# Designing a minibinder against a YkcA/B-like C-terminal domain

The target comes from an Actinomycetes protein annotated as a putative mannosyltransferase YkcA/B-like C-terminal domain-containing protein. The binder has 81 residues.

Target sequence: MGGNASASSALTALLAKTTTTWAAATSGSQSAASLELATGKSVIAIGGFSGTDDAPTLAQFREWVAEGKIAYYISGGQSGGGAGGNSSAASQIQSWVAANFTATTVGNTTVYELVS

Starting binder: SNMTIKEVVEEAFEKILSGPYEFKGEELSPGDLMRELAKAYRESKNDKEKYKTYVKEIEPNFKHPKYQEVIKFLFKRIDEL

In silico complex, binder last:
Amino acid sequence: MGGNASASSALTALLAKTTTTWAAATSGSQSAASLELATGKSVIAIGGFSGTDDAPTLAQFREWVAEGKIAYYISGGQSGGGAGGNSSAASQIQSWVAANFTATTVGNTTVYELVS
Amino acid sequence: SNMTIKEVVEEAFEKILSGPYEFKGEELSPGDLMRELAKAYRESKNDKEKYKTYVKEIEPNFKHPKYQEVIKFLFKRIDEL
């Protein structure tokens, strides 16, 4: 990964094939922005546009998943999950996804497929 | 001559990430600007005039001088395509 925050070729190719409203959700606006630019797809920046605005709650996230609107959850390593402890929406979403979906590895990134 | 809008946006991303910033608590972050520029790129469908229009709509939200410098750079580079 050469120290670059950009997505791997494998991850980019995976997301570029999606047809859902959002190809993925991930923590952090920088990570989401890089994925959106690379793939041409929408990505949810968990934690929001202004840091708190438009961030999905766990309930809203679960609703979107149930509606088939989000193809993948991308574990961002740690900016979101570790920083907020156990009570933030980002932390709650990470825990819920880890408990309910199967992790796979795509280009050194942990990815959860949310649609069947 | 053969640069794309996407490549210009990638250059803008590098500029956003390269500088030191000083932020007040509720001020939008460098990542927020990056995400809005990527969204504008996606919605523009590779039409440079549409891209510029979308960026003009988000510009007022990004008042920090560094953001304005990047947006100005972006417009200049898009006009050169």

The starting design sits against a target helix. From the binder's first helix, Lys6, Val9 and Phe13 gather around target Leu37, with Phe13 also reaching Ala33. From its second helix, Met34 meets target Gln30, Arg35 meets Ala45, and Ala38 and Tyr41 add to the cover over Leu37. Binder Leu28 and Asp32 lie against target Phe49, and Asp32 hydrogen-bonds to Ser29. Binder Arg42 forms a salt bridge with target Glu36.

All structures and outcomes here are model predictions, so experiments could show something different. Every substitution is in the binder, and each variant is built from and compared with the reference, the best design so far.

## Tyrosine 54 to lysine

Q: What happens when Tyr54 becomes lysine?

A: Predicted binding is essentially unchanged. The position lies in the third helix, and neither side chain keeps contact with the target, which probably explains the indifference. The starting design remains the reference.

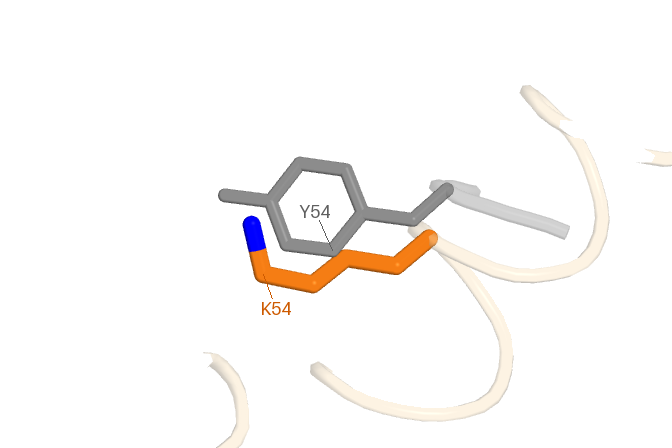
Tyrosine 54 to lysine, with the old side chain gray and the new one orange; target residues, blue in close-ups, are too distant to appear. Dashes in these pictures mark polar contacts in a single prediction; some don't hold up in repeat predictions, and the text doesn't count them.

## Lysine 6 to tryptophan, glutamate 36 to isoleucine, alanine 38 to leucine

Q: How do these three hydrophobic replacements fare together?

A: They bring a large predicted loss and are dropped. In the reference, binder Lys6 and Ala38 both touch target Leu37, while binder Glu36 has no lasting contact. The variant cannot be placed reliably. Bulkier side chains may crowd Leu37, but no single substitution can be blamed.

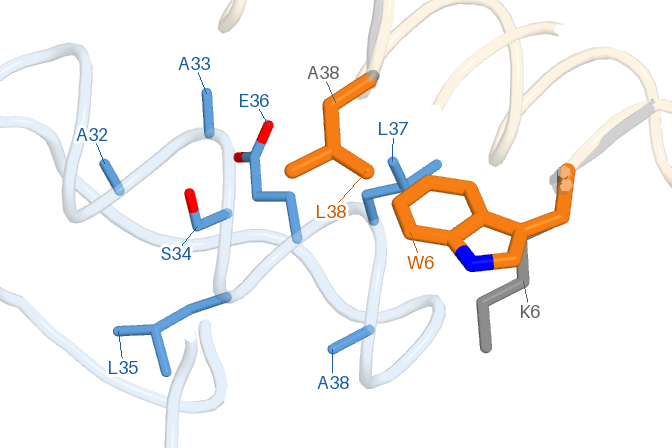
Alanine 38 to leucine and lysine 6 to tryptophan, overlaid on the earlier pose near target Ala33, Glu36 and Leu37.

## Lysine 6 to phenylalanine, phenylalanine 13 to threonine, leucine 28 to valine

Q: What follows from changing two first-helix residues and a loop residue?

A: The variant scores far below the reference and is set aside. Its binding position is uncertain. All three original residues touch target Leu37 or Phe49, and shortening binder residues 13 and 28 plausibly removes nonpolar cover, though the effects cannot be separated.

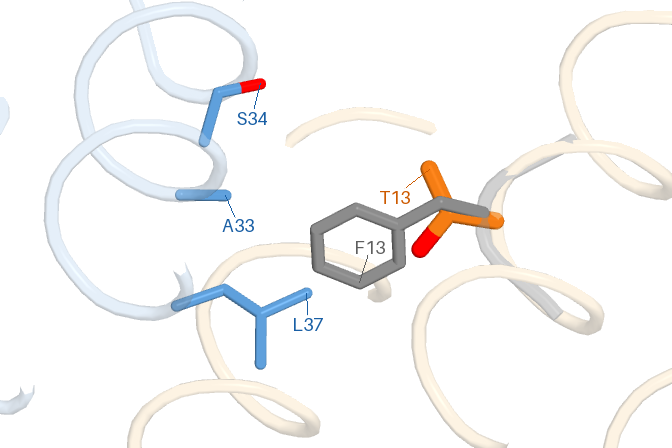
Phenylalanine 13 to threonine, overlaid on the earlier pose beside target Ala33, Ser34 and Leu37.

## Methionine 34 to leucine

Q: Can leucine stand in for Met34?

A: Predicted binding is much weaker, so methionine stays. In the second helix, Met34 rests against target Gln30; with leucine, no dependable arrangement emerges. Both are hydrophobic, which suggests that shape matters: a flexible, unbranched chain may fit where a branched one cannot.

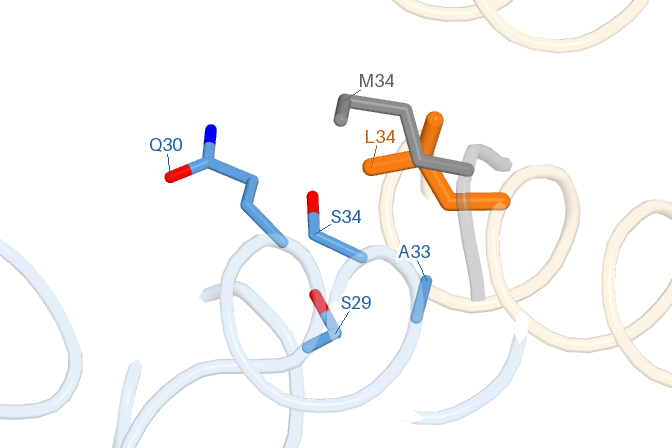
Methionine 34 to leucine, near target Ser29, Gln30, Ala33 and Ser34.

## Arginine 35 to leucine

Q: What does leucine do in place of Arg35?

A: The modelled interface improves, and this variant becomes the reference. Arg35 lies against target Ala45 without a salt bridge. Leu35 settles against target Ser29, Ala32 and Ala33, and binder Ala38 gains contact with target Glu36. This patch of small, uncharged residues probably suits a compact hydrophobic group better than a long, charged one.

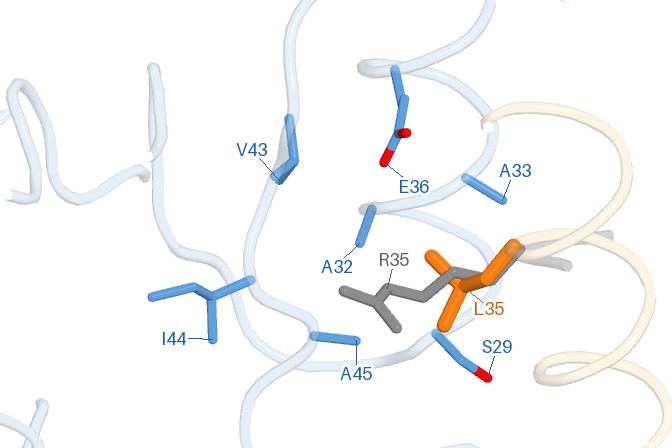
Arginine 35 to leucine, among target Ser29, Ala32, Ala33 and Ala45.

## Arginine 42 to glutamine

Q: What if Arg42 becomes a neutral polar residue?

A: The predicted loss is large, and arginine is retained. At the end of the binding stretch of the second helix, Arg42 pairs with target Glu36, lies along Gly40 and Lys41, and hydrogen-bonds to Ser42. The glutamine variant has no trustworthy placement, probably because it lacks both the charge and the reach.

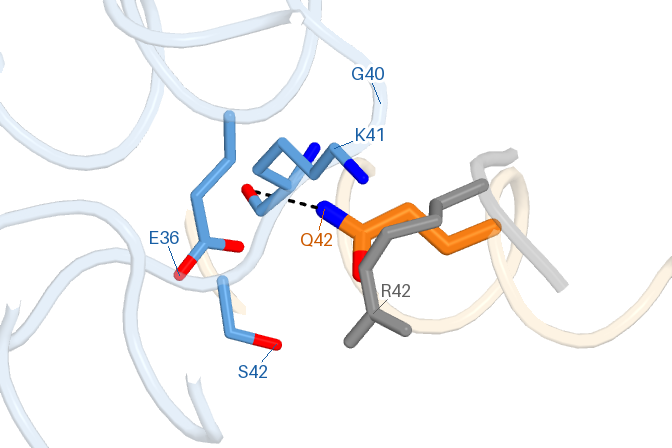
Arginine 42 to glutamine, beside target Glu36, Gly40, Lys41 and Ser42.

## Glutamate 10 to serine, glycine 31 to glutamine, alanine 38 to lysine

Q: How does this set of polar replacements compare?

A: It scores far below the reference and is discarded. Beforehand, binder Glu10 grazes target Leu37, Gly31 skims Ser29 and Phe49, and Ala38 sits against Glu36 and Leu37. Afterwards the binding geometry is unresolved. Enlarging two small interface residues could push the helix away, although neither is tested alone here.

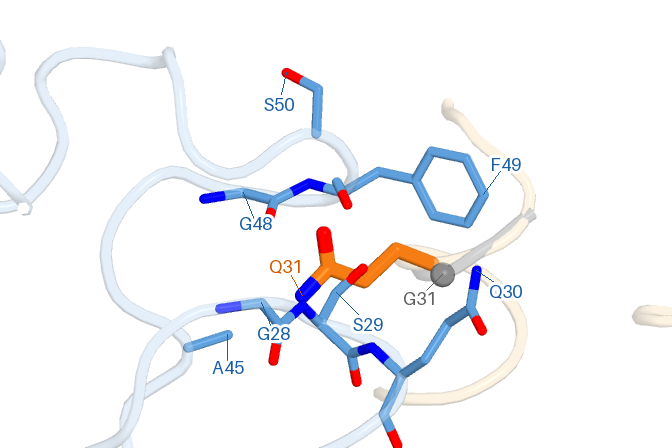
Glycine 31 to glutamine, overlaid on the earlier pose near target Ser29, Gly48 and Phe49.

## Phenylalanine 13 to leucine, glycine 31 to arginine, leucine 35 to valine

Q: What comes of shrinking two side chains while enlarging a third?

A: The modelled interface deteriorates sharply, leaving the reference in place. No reliable complex is predicted. Binder Phe13 and Leu35 normally share target Ala33, and smaller replacements may leave gaps, while arginine may not fit where Gly31 approaches target Ser29. Any of these could contribute.

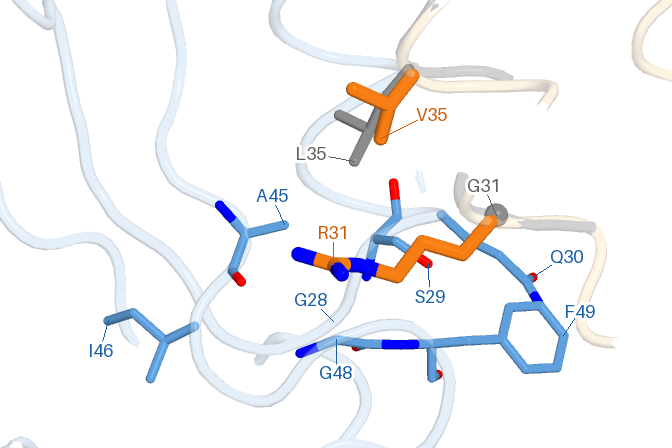
Leucine 35 to valine and glycine 31 to arginine, overlaid on the earlier pose near target Ser29, Ala45 and Phe49.

## Aspartate 32 to serine

Q: What is the effect of serine at position 32?

A: Predicted binding holds level. In the current reference, binder Asp32 only brushes target Ser29, whereas serine rests against Phe49. The negative charge seems dispensable in this setting, but without a gain, aspartate stays.

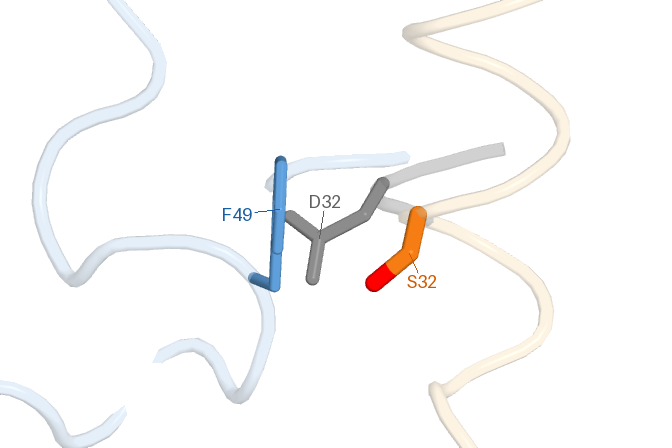
Aspartate 32 to serine, next to target Phe49.

## Glycine 31 to leucine

Q: How does the design respond to leucine at position 31?

A: Predicted binding is far weaker, and glycine is kept. Gly31 makes only glancing contact, while Leu31 presses against target Ser29, Ala45, Gly48 and Phe49, and the binder shifts. Binder Leu17 picks up target Phe49 and Leu35 picks up Glu36, but Met34 loses Gln30, and Leu35 loses Ser29 and Ala32.

The new side chain appears to act as a wedge, gaining contacts at its neighbors' expense. Crowding would also fit the glutamine and arginine variants at this position.

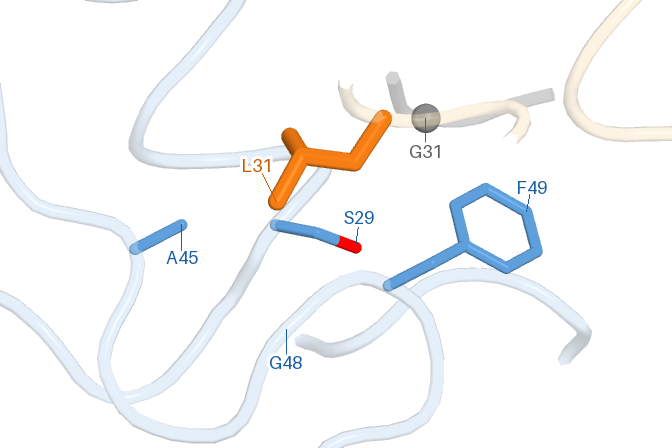
Glycine 31 to leucine, against target Ser29, Ala45, Gly48 and Phe49.

## Leucine 17 to asparagine

Q: What happens when Leu17 turns polar?

A: The variant scores about even with the reference and is not adopted. This first-helix position trades packing against target Gln30 for a hydrogen bond to it, a natural pairing between amides. Binder Lys6 also gains a hydrogen bond to the backbone of target Ala38, with no net predicted benefit.

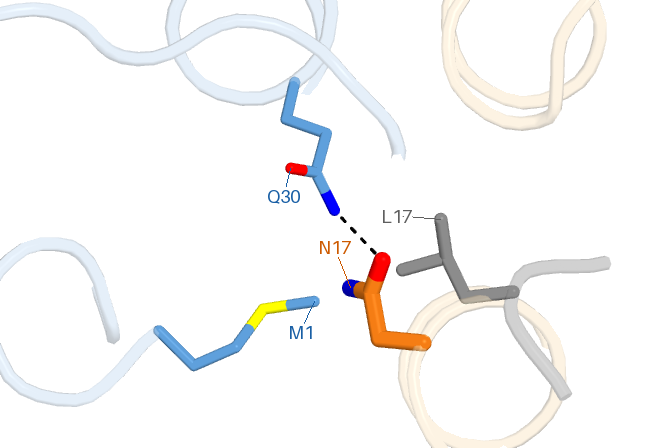
Leucine 17 to asparagine, near target Met1 and Gln30.

## Glycine 19 to lysine

Q: What does lysine bring to loop position 19?

A: It gives a predicted gain and joins the reference. Neither glycine nor lysine holds contact with the target. Binder Lys6 gains a hydrogen bond to the backbone of target Ala38, but that bond also appears in the Asn17 variant without a gain. The contacts therefore do not explain the result; an effect on loop shape is only a possibility.

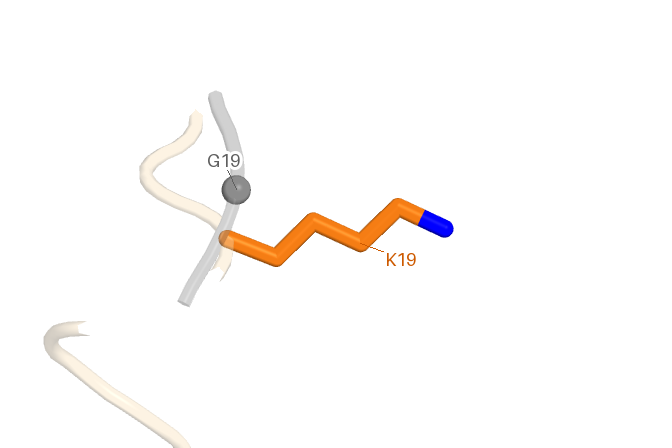
Glycine 19 to lysine, with the old binder overlaid on the new pose and no target residue near enough to show.

## Glutamate 36 to lysine, alanine 38 to glutamate, arginine 42 to leucine

Q: How does rearranging charge along the second helix turn out?

A: Predicted binding is much weaker, with no credible placement, and none of the substitutions is kept. Binder Glu36 has only a marginal contact with target Phe49 to lose. However, leucine cannot reproduce the salt bridge of Arg42, and glutamate at binder position 38 would sit beside target Glu36. Lost attraction and added repulsion are plausible causes, though they are not separated.

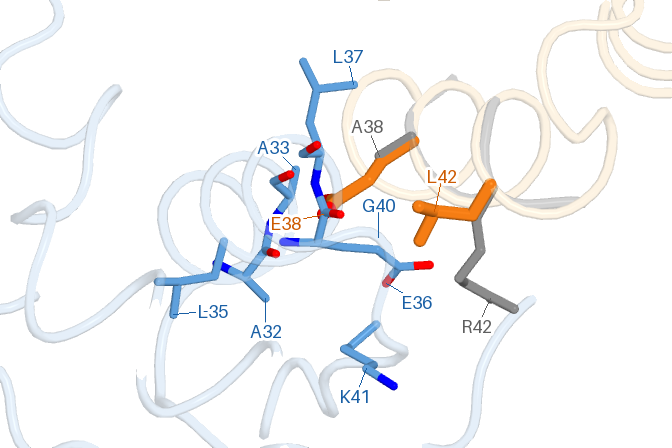
Arginine 42 to leucine and alanine 38 to glutamate, overlaid on the earlier pose near target Glu36, Leu37 and Lys41.

## Leucine 17 to phenylalanine

Q: What about an aromatic ring at position 17?

A: The variant falls far below the reference, so leucine remains. Phenylalanine still touches target Gln30, while binder Lys6 loses its hydrogen bond to the backbone of target Ala38. So small a contact change hardly explains the loss. Since asparagine is tolerated, the ring's bulk may be responsible.

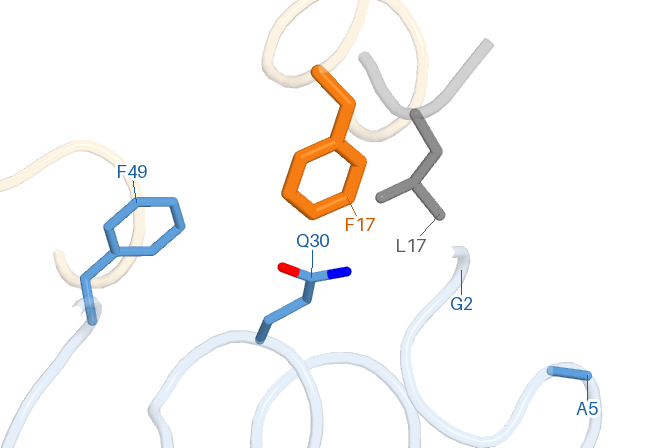
Leucine 17 to phenylalanine, near target Gly2, Ala5, Gln30 and Phe49.

## Lysine 39 to arginine

Q: Does the kind of positive side chain at position 39 matter?

A: The modelled interface shows no real change in quality. Both residues merely graze target Glu36 from the second helix, and binder Leu35 loses a contact it has with target Ala45 in this reference. Arginine forms no salt bridge here, and the reference keeps lysine.

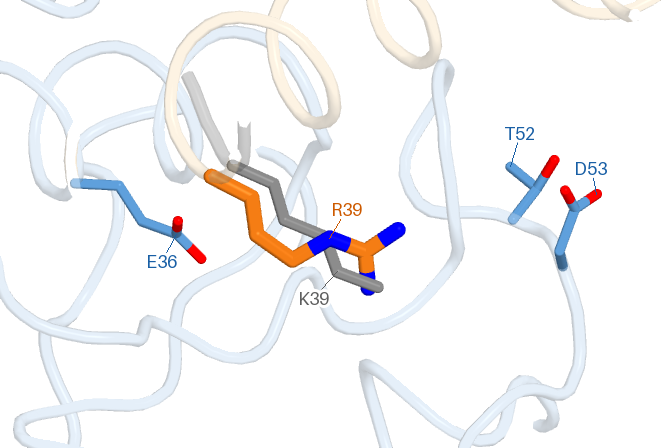
Lysine 39 to arginine, near target Glu36, Thr52 and Asp53.

## Proline 20 to glutamate, glutamate 36 to alanine, lysine 39 to arginine

Q: How does Arg39 fare alongside these two other substitutions?

A: Predicted binding is stronger, and all three enter the reference. Arg39 now forms salt bridges with target Glu36 and Asp54 and hydrogen-bonds to the backbone of Val43. Binder loop position 20 stays clear of the target, and position 36 gives up its faint contact with Phe49.

Binder Gly31 and Asp32 gain hydrogen bonds to target Ser29. In exchange, the Lys6 hydrogen bond disappears, as do the contacts of binder Leu35 with target Ala45 and binder Ala38 with target Glu36.

Arginine alone makes no difference, so context matters. Removing binder Glu36, about a helical turn away, may free Arg39 to reach the target's acidic groups, but a contribution from Glu20 cannot be excluded.

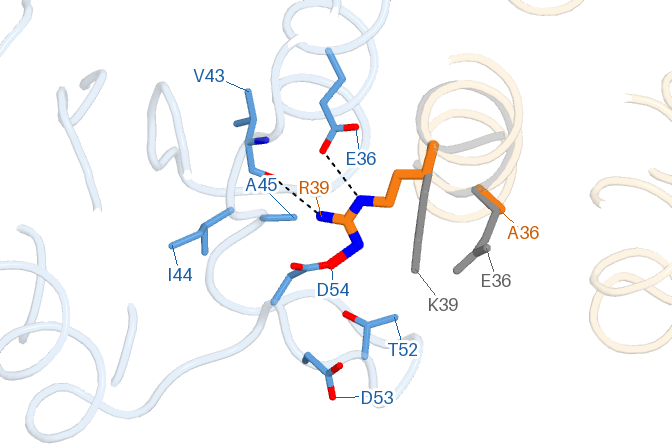
Lysine 39 to arginine and glutamate 36 to alanine, near target Glu36, Val43 and Asp54.

## Tyrosine 41 to asparagine

Q: What happens when Tyr41 becomes asparagine?

A: The variant scores on a par with the reference, which keeps tyrosine. Both side chains touch target Leu37, suggesting that this second-helix contact does not need an aromatic ring.

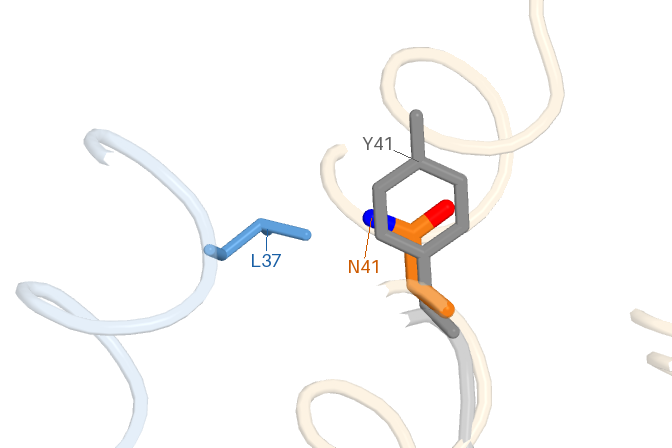
Tyrosine 41 to asparagine, beside target Leu37.

## The resulting design

The best design carries arginine 35 to leucine, glycine 19 to lysine, proline 20 to glutamate, glutamate 36 to alanine and lysine 39 to arginine. Its predicted binding is far stronger than the starting design's, and its interface is modelled with confidence.

Final binder: SNMTIKEVVEEAFEKILSKEYEFKGEELSPGDLMLALARAYRESKNDKEKYKTYVKEIEPNFKHPKYQEVIKFLFKRIDEL

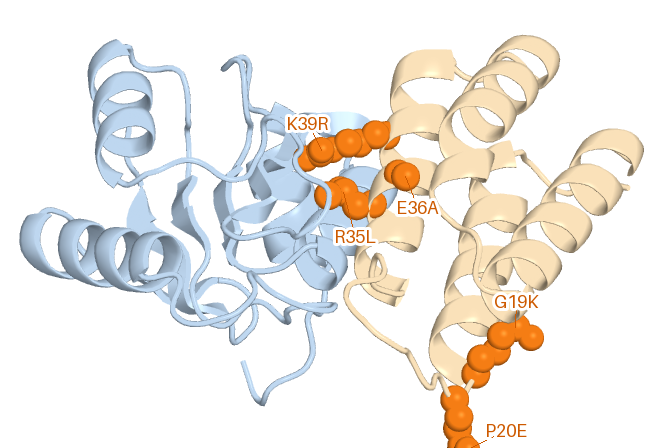
The final complex, with the target pale blue, the binder pale orange and side chains that differ from the start as orange spheres.

## What this target wants from a binder

The predictions favor nonpolar cover over the target helix. Binder Leu35 fits against target Ser29, Ala32 and Ala33, and flexible Met34 meets Gln30. Binder Phe13 spans target Ala33 and Leu37, with Lys6, Val9, Glu10 and Tyr41 also around Leu37, though Phe13 is never changed alone.

They also favor long, positive side chains facing the target's acids: binder Arg42 at target Glu36, and Arg39 at Glu36 and Asp54. Arg39 comes with a predicted gain only alongside binder Ala36 and Glu20. Lys19 is favored too, for reasons the contacts leave open.

Close approaches appear to need small residues: glycine at binder position 31, whose backbone joins Asp32 in hydrogen bonding to target Ser29, and probably alanine at 38, where the evidence comes only from combined substitutions. Binder positions 32, 41 and 54 tolerate the replacements tried. The predictions argue against bulk at 31, phenylalanine at 17, leucine at 34 and losing the arginine at 42.